# Side-chain changes in a minibinder against a DinB family protein

The target was a DinB family protein, with the sequence: MEQFNHISDELRRLIVNWEQKLKGLSEEVITKNKNSQFRNIKQIVGHMVDSASNNTHRVIHLQYQKSPINFPDYANLGINDKWLAIQNYNQKDWQELVQLWKHANLHFCHVIENIDPSKLRNIWIAATRQEISLKAMIEDFPRHFKLHLNEIDELIKVD

The starting minibinder had the sequence: MSKEEKEKKKRRSNLEYKQKAYLIIRAGLEAGLTDDQIVSIVKTALPKAEGAEEFVRETIRSLRN

Co-folded model of the target and the binder:
């Protein structure tokens, strides 16, 4: 069964390539410009750490708790701005943040490569009352991951 | 203006468009508007030919999930 190996292989390739790009960015580049949500590159990378962490925990909960599960929503309408404020990524050492980003996302890859197939239909109820299956959640992760990489690339190139 | 300078200005303008669109999207979501209503407001307030609807709907999706 190879249901998510395509996803994890793509993510692993992106992580390798983007680790090199991110490591080489200066402090000016990572702080100067802000994306549509008014986040600089350092904050976008920090958000990607939070995304990997939250998705990993949710994937785990979906495999052992009774479906449907409720799980704290970190993304809905400004909650992740509170996460960024508390996490304080702008004061974190950049090279340490890049390593955290790398390993958080590699661990997500590891977890989705080891999914119990009998749990794929298990449901998380988002704060918007939307029902999201374990399968659908994993299949959507690369879109979100690449969206943020594209935002970072945009900020690198804007000047 | 050189080609490089024109490209930088275009990239800056596109980023500024996205920032303005985001503020309208947040306000619309907080007011309880539908996705289609928000798209319509953004298109009217910030006319842009290419990719605007896709960006708006993607932003809404990210803010709801």
């Amino acid at each position: 069964m190879e249901q998510f190996n395509h996803i994890s292989d793509e993510l692993r390739r992106l992580i390798v390539n983007w680790e090199q790009k991110l490591k080489g960015l200066s402090e000016e580049v990572i702080t100067k410009n802000k994306n549509s949500q008014f986040r600089n590159i350092k904050q976008i990378v920090g958000h990607m750490v939070d995304s990997a962490s939250n998705n990993t925990h949710r994937v785990i909960h979906l495999q052992y708790q009774k479906s449907p599960i409720n799980f704290p929503d970190y993304a809905n309408l400004g909650i992740n701005d509170k996460w960024l404020a508390i996490q304080n990524y702008n004061q974190k050492d950049w090279q340490e943040l890049v390593q955290l980003w790398k390993h958080a996302n590699l661990h997500f890859c590891h977890v989705i490569e080891n999914i119990d197939p009998s749990k794929l239909r298990n449901i998380w109820i988002a704060a918007t009352r939307q029902e999201i299956s374990l399968k659908a959640m994993i299949e959507d992760f690369p879109r979100h991951f690449k969206l943020h990489l594209n935002e970072i690339d945009e900020l690198i190139k804007v000047d | 203006m050189s080609k490089e300078e024109k490209e930088k200005k275009k990239r800056r303008s596109n980023l500024e468009y996205k920032q303005k669109a985001y503020l309208i999207i947040r306000a619309g979501l907080e007011a309880g508007l539908t996705d289609d209503q928000i798209v319509s407001i953004v298109k009217t307030a910030l006319p842009k030919a290419e990719g605007a609807e896709e960006f708006v709907r993607e932003t809404i999706r990210s803010l709801r999930n």

All structures and binding outcomes below are computed predictions, with no experimental affinity measurements behind them.

## The first helix and its neighbours

The first mutant made the changes R11K, L15K and L23A in the binder's first helix. R11 had hydrogen-bonded to the backbone of target K157 and rested against K157 and V158, while L15 lay on target N35 and L155, and L23 on target F38. With these changes in place, predicted binding was far weaker than for the template, meaning the best design so far, here the starting one. No reliable bound structure emerged. Replacing both leucines may have removed useful nonpolar contact, although no single change could be blamed.

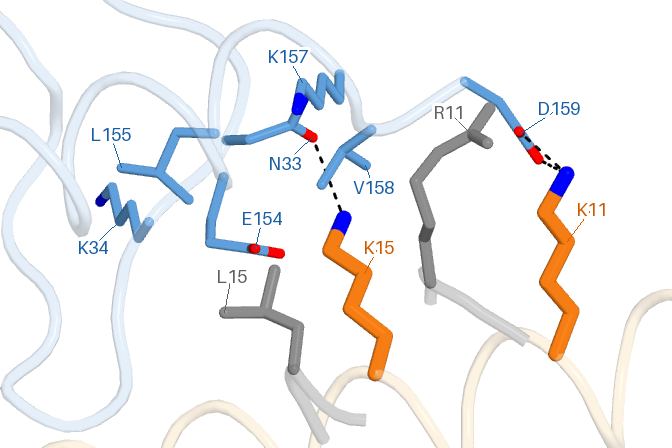
L15K and R11K near target L155, K157 and V158, with old side chains in gray, new ones in orange and target residues in blue. In every panel, a dashed line is a polar contact in that particular model; a bond that most other predictions lack is treated as absent in the text.

Q19V altered a first-helix glutamine that hydrogen-bonded to the backbone of target K34 and N35 and leaned on S36 and F38. The prediction for Q19V was a steep drop in binding. The mutant could not be placed on the target with confidence. Valine is short and has no hydrogen-bonding group in its side chain, so it probably could not grip this target loop.

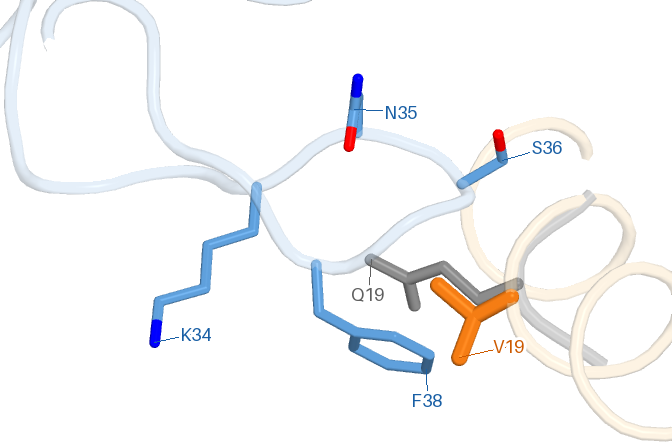
Q19V, overlaid on the template's pose, beside target K34, N35, S36 and F38.

R11I was paired with L63I in the third helix. R11 had engaged target K157 and V158, and L63 had formed a backbone-to-backbone hydrogen bond with target L77. According to the prediction, the pair made the binder worse at holding the target. I11 kept the packing but lacked the hydrogen bond, and I63 only grazed L77 and its surroundings. Binder R12 also lost its bonds to target N33 and D159, although it and binder K8 gained hydrogen bonds to the target backbone. The original polar contacts may have been worth more than their replacements.

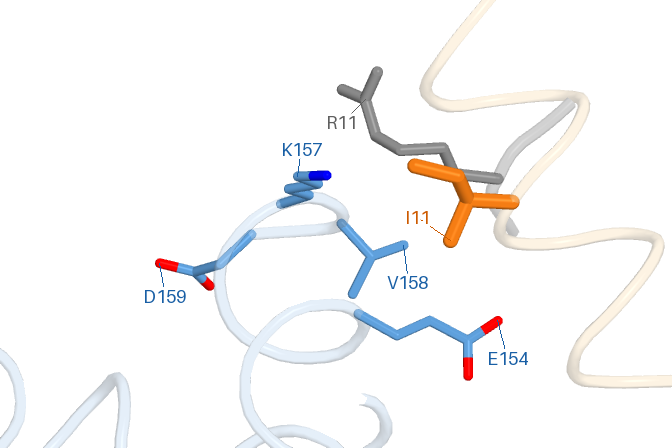
R11I beside target E154, K157, V158 and D159.

K18H, E58Y and L63M spanned the first and third helices. K18 had touched target S36 and formed a salt bridge with E154, E58 had paired with target R143 and touched L147, and L63 had bonded to the backbone of target L77. For this combination, computed binding was much lower. No dependable pose was obtained. The removal of charged partners for both E154 and R143 was a possible cause.

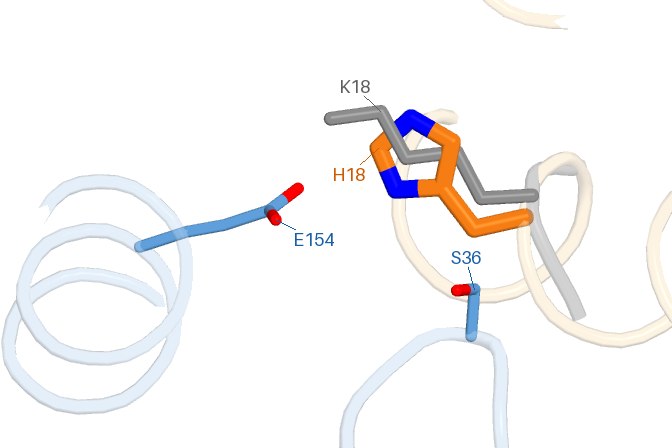
K18H, overlaid on the template's pose, near target S36 and E154.

The next mutant carried Y22R, L23Q and N65E. In the first helix, Y22 had covered target S36, Q37 and F38, and L23 had also met F38, whereas the terminal N65 barely reached the target. Owing to these changes, the modelled complex weakened sharply. Its arrangement became uncertain, plausibly because arginine and glutamine offered the ring of F38 a poorer surface than tyrosine and leucine had.

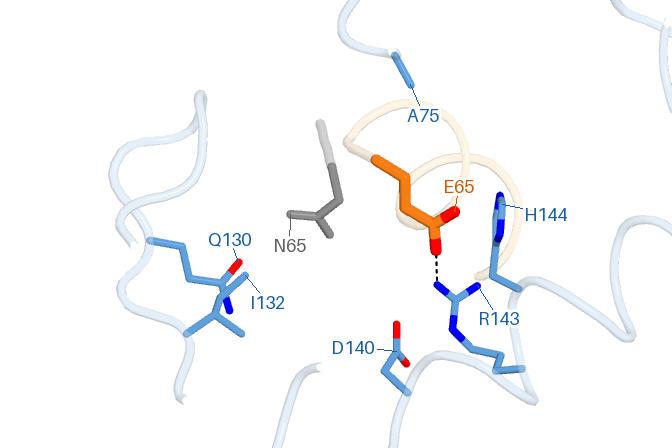
N65E near target A75, Q130, I132, D140, R143 and H144.

K18S, R26K and F55N replaced the partner of target E154, a first-helix arginine paired with target D81, and a third-helix ring resting on target S36. With all three in place, predicted binding was far weaker than for the template. No trustworthy pose was found. Serine could not supply the charge of K18, which may have mattered, but the three effects could not be separated.

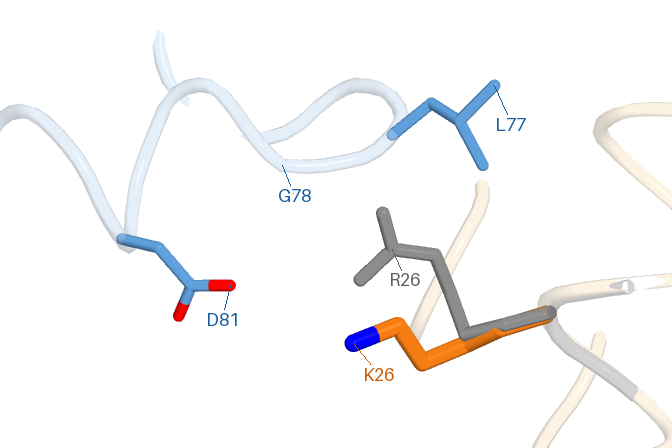
R26K, overlaid on the template's pose, near target L77, G78 and D81.

## The third helix and positions outside the interface

S2T changed a residue near the N-terminus that had no steady target contact, and R64F changed a third-helix arginine lying against target T128. The prediction for this pair was that binding went up, and the mutant became the template. T2 stayed clear of the target, while F64 packed on T128. A nonpolar ring may have suited that surface better than a charged side chain, although R64F was never tested alone.

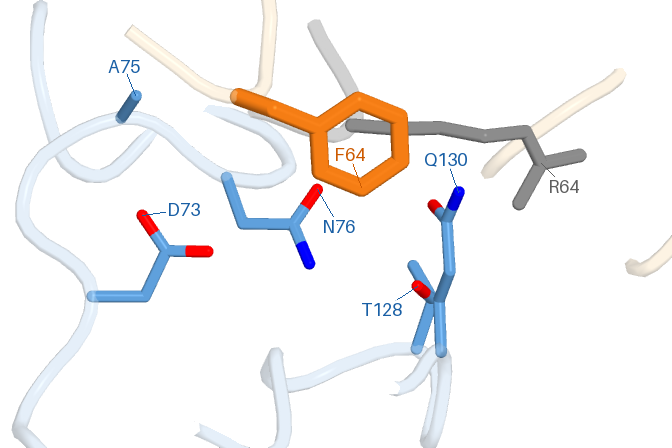
R64F near target N76, T128 and Q130, with the earlier binder overlaid on the new pose.

A49F enlarged a binder loop residue that made no lasting contact with the target. According to the prediction, it made the binder better at holding the target, and it was carried forward. F49 did not engage the target either, so the contacts did not explain the gain. An effect on the binder's own packing was conceivable.

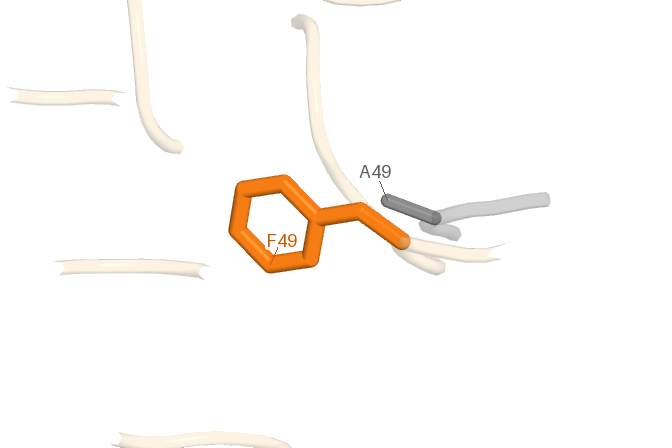
A49F, with no target residue close enough to be drawn.

Y17N, R61F and S62D were introduced together. Y17, in the first helix, had no steady target contact. In the third helix, R61 paired with target D140 but also lay against the like-charged R143, and S62 only brushed target H144 and L147. For this mutant, predicted binding was higher, and it became the template. F61 packed on D140 and R143, and D62 formed a salt bridge with R143 despite sitting near the acidic D140. N17 stayed out of the interface, and binder L29 lost contact with target L77. Trading a repulsion at R143 for an attraction may have helped, but no change was isolated.

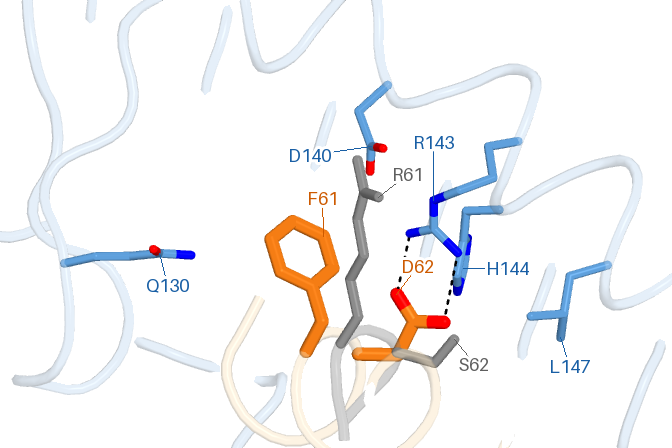
R61F and S62D beside target D140, R143, H144 and L147.

## The salt bridges

K18M replaced the lysine that touched target S36 and paired with E154. Owing to this change alone, the modelled complex weakened greatly. M18 formed no salt bridge and scarcely met S36, and binder R12 slipped off target V158. Because methionine is roughly as long as lysine, the missing charge was the likely cause.

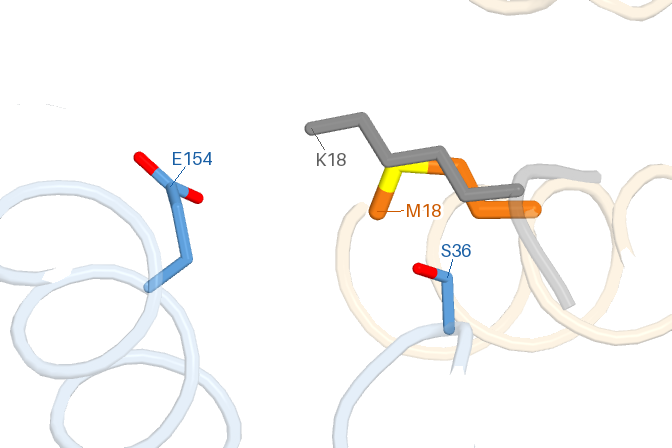
K18M beside target S36 and E154.

The following mutant combined R12K, R26K and L63A. R12, in the first helix, had hydrogen-bonded to target N33, touched V158 and paired with D159. R26 had paired with target D81, and L63 now rested on target L77. With these changes in place, computed binding was far weaker than for the template. K12 kept V158 and D159 but lost N33, while K26 and A63 hardly reached their partners. Binder N65 also lost a backbone hydrogen bond to target R58. Retaining the charges was not enough, perhaps because arginine's reach and multiple donors, or leucine's bulk, were needed.

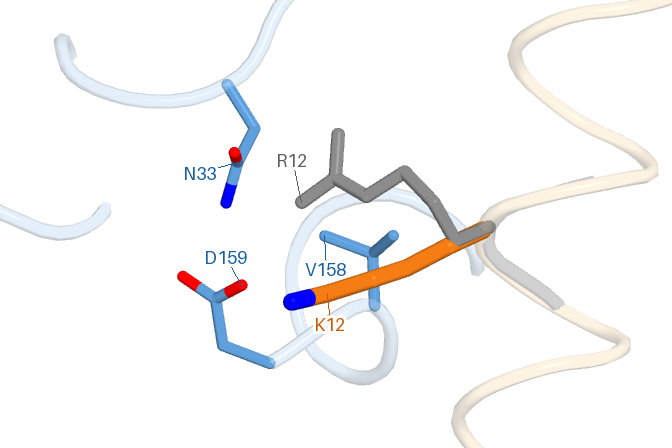
R12K beside target N33, V158 and D159.

E58R reversed the charge of the binder glutamate that paired with target R143 and touched L147. The prediction for E58R was essentially flat binding, and the template was kept. The new arginine still lay on L147 but formed no salt bridge. That bridge appeared dispensable here, possibly because binder D62 also paired with R143.

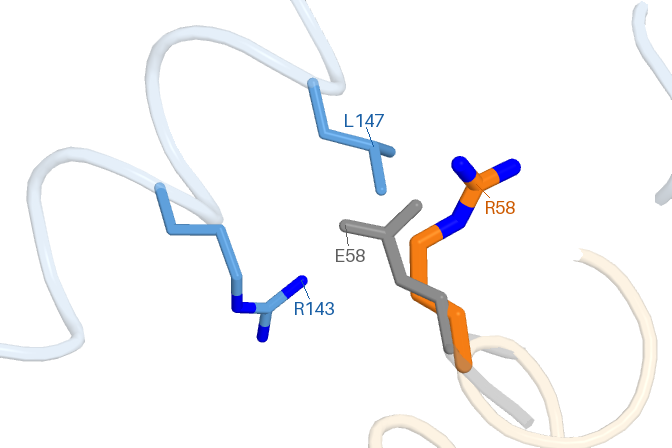
E58R beside target R143 and L147.

K18L put a branched, nonpolar residue in place of the lysine contacting target S36 and E154. According to the prediction, it made the binder much worse at holding the target. L18 still touched S36, but the salt bridge was gone. Binder R11 lost its hydrogen bond to target K157, and binder R12 and F61 came away from target V158 and R143. As with methionine, packing apparently could not substitute for charge.

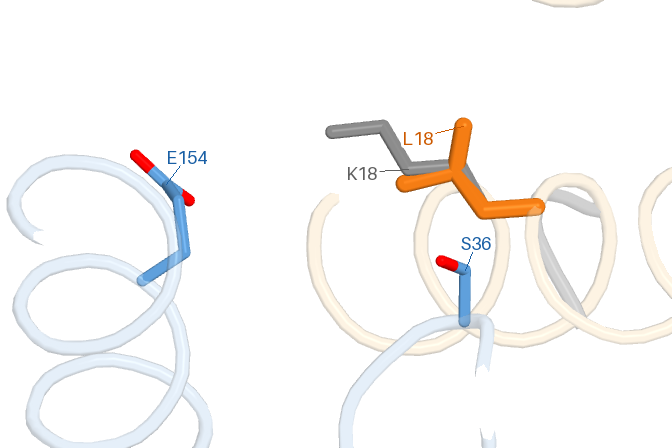
K18L beside target S36 and E154.

## Nonpolar contacts on both helices

F55W enlarged the third-helix ring resting on target S36. For F55W, predicted binding was about steady, and the change was not adopted. W55 also lay on S36, while binder K18 lost that contact but kept its salt bridge. The site seemed to accommodate a larger ring without rewarding it.

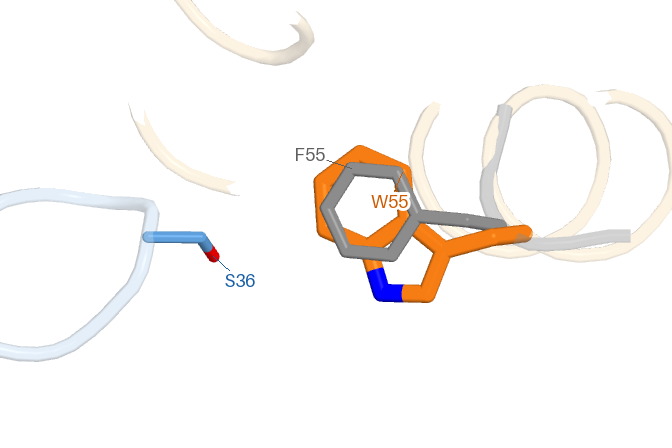
F55W beside target S36.

F64L replaced the ring near the binder's C-terminus, which in this template touched target A127. The modelled complex stayed about as strong as before, and F64 was retained. L64 packed on the adjacent target T128, suggesting that a sizeable nonpolar residue sufficed and need not be aromatic.

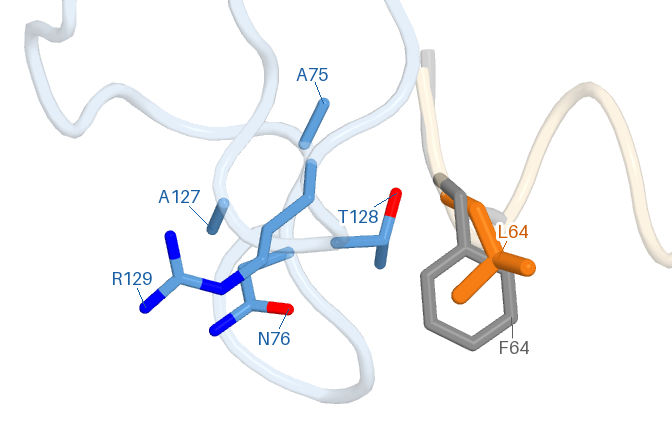
F64L near target N76, A127 and T128.

L15N, R26W and F64T altered the residues contacting target N35 and L155, D81, and A127, respectively. With these changes in place, predicted binding was far weaker than for the template. N15 hydrogen-bonded to the backbone of target K34, W26 lay on target L77 and G78, and T64 made only glancing contact. Binder R11 exchanged its bond to target K157 for a salt bridge with E154, and binder R12 lost target N33 and D159. The new contacts probably could not offset such widespread losses.

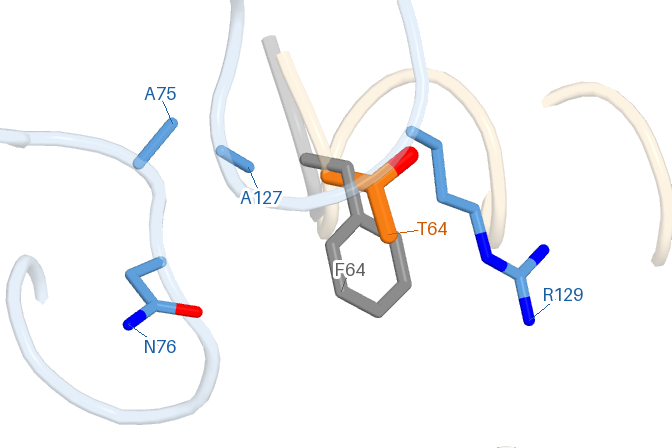
F64T near target A75, N76, A127 and R129.

L15F enlarged the leucine seated on target N35 and L155. The prediction for L15F was a large fall in binding. F15 kept both contacts and also reached target E154 and V158, and binder L29 regained target L77, but binder R12 lost its hydrogen bond to target N33. The ring may have been too bulky for the site, disturbing its neighbours even as it touched more of the target.

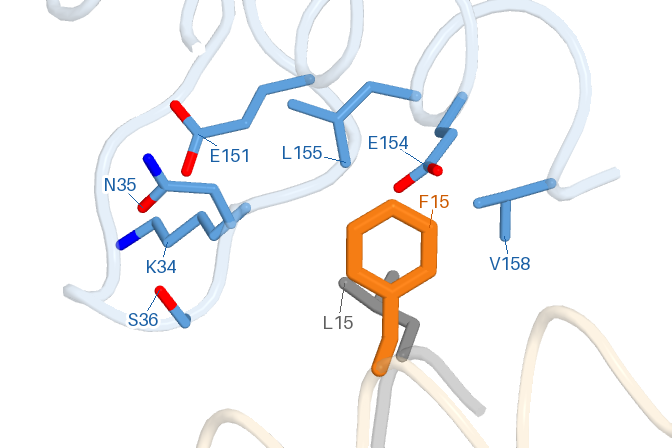
L15F among target N35, E154, L155 and V158.

K18Y and F55Y placed tyrosines at two positions that touched target S36, the first of which also paired with E154. According to the prediction, they made the binder much worse at holding the target. Y55 hydrogen-bonded to S36, but Y18 barely met it and formed no salt bridge. Binder F61 moved from target R143 to Q130, and binder R12 left target V158. Given the earlier single changes at position 18, losing the lysine could have been sufficient, leaving the effect of F55Y unresolved.

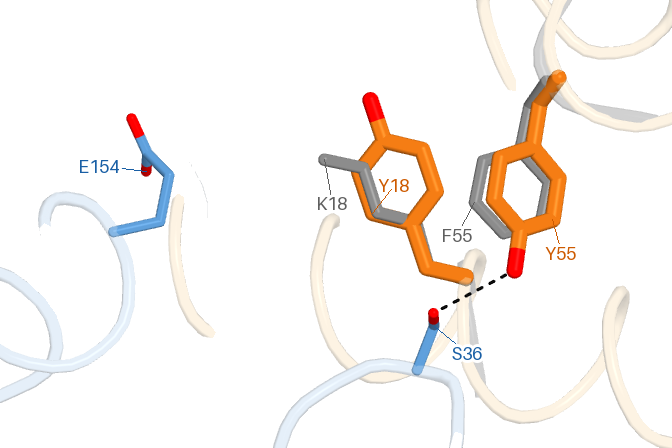
K18Y and F55Y beside target S36 and E154.

E16K, D62S and F64N changed a first-helix residue with no steady target contact, the aspartate paired with target R143, and the ring on target A127. For this combination, computed binding was much lower. K16 made no lasting contact, S62 only skimmed R143 and L147, and N64 touched target T128. Binder R12 lost target N33 and approached the like-charged target K32, and binder N65 lost its bond to target R58. The loss of the acid at 62 and of nonpolar bulk at 64 may both have contributed.

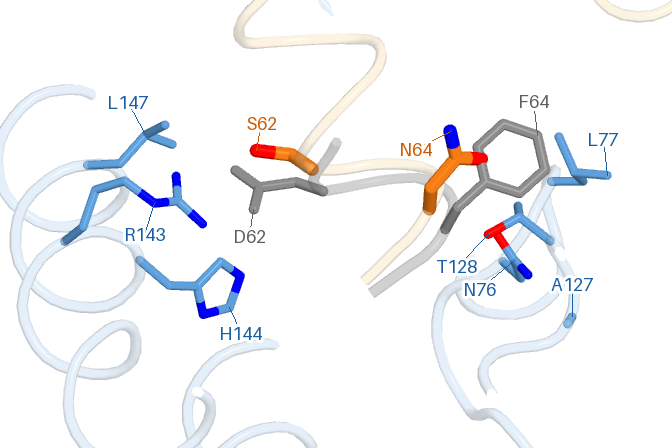
F64N and D62S near target A127, T128, R143 and L147.

## The resulting interface

The best design overall carried S2T, Y17N, A49F, R61F, S62D and R64F. It was predicted to bind far better than the starting design, with a confidently modelled interface.

Its sequence was: MTKEEKEKKKRRSNLENKQKAYLIIRAGLEAGLTDDQIVSIVKTALPKFEGAEEFVRETIFDLFN

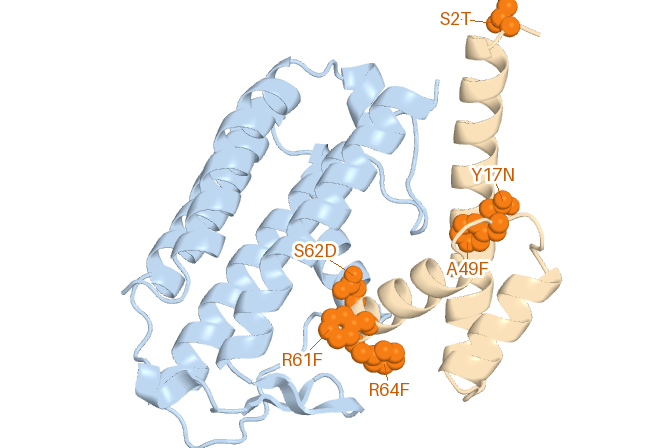
The final complex, with the target in pale blue, the binder in pale orange and side chains that differ from the start as orange spheres.

The predictions favored preserving the binder's first-helix contacts. The clearest preferences were a positive charge at 18 for target E154, glutamine at 19 for the backbone of target K34 and N35, and leucine at 15 against target N35 and L155. Combined changes less directly supported arginines at 11, 12 and 26 for the target's C-terminal residues, N33 and D81, and tyrosine at 22 and leucine at 23 over target F38.

On the third helix, the predictions favored phenylalanine at 61 with aspartate at 62 beside target R143, leucine at 63 against target L77, and phenylalanine or leucine at 64 near target A127 and T128, although most of this evidence came from grouped changes. Position 55 tolerated tryptophan and position 58 a charge reversal, while phenylalanine at 49 was preferred without touching the target. The predictions argued most clearly against an uncharged residue at 18, a short nonpolar one at 19 and an aromatic ring at 15.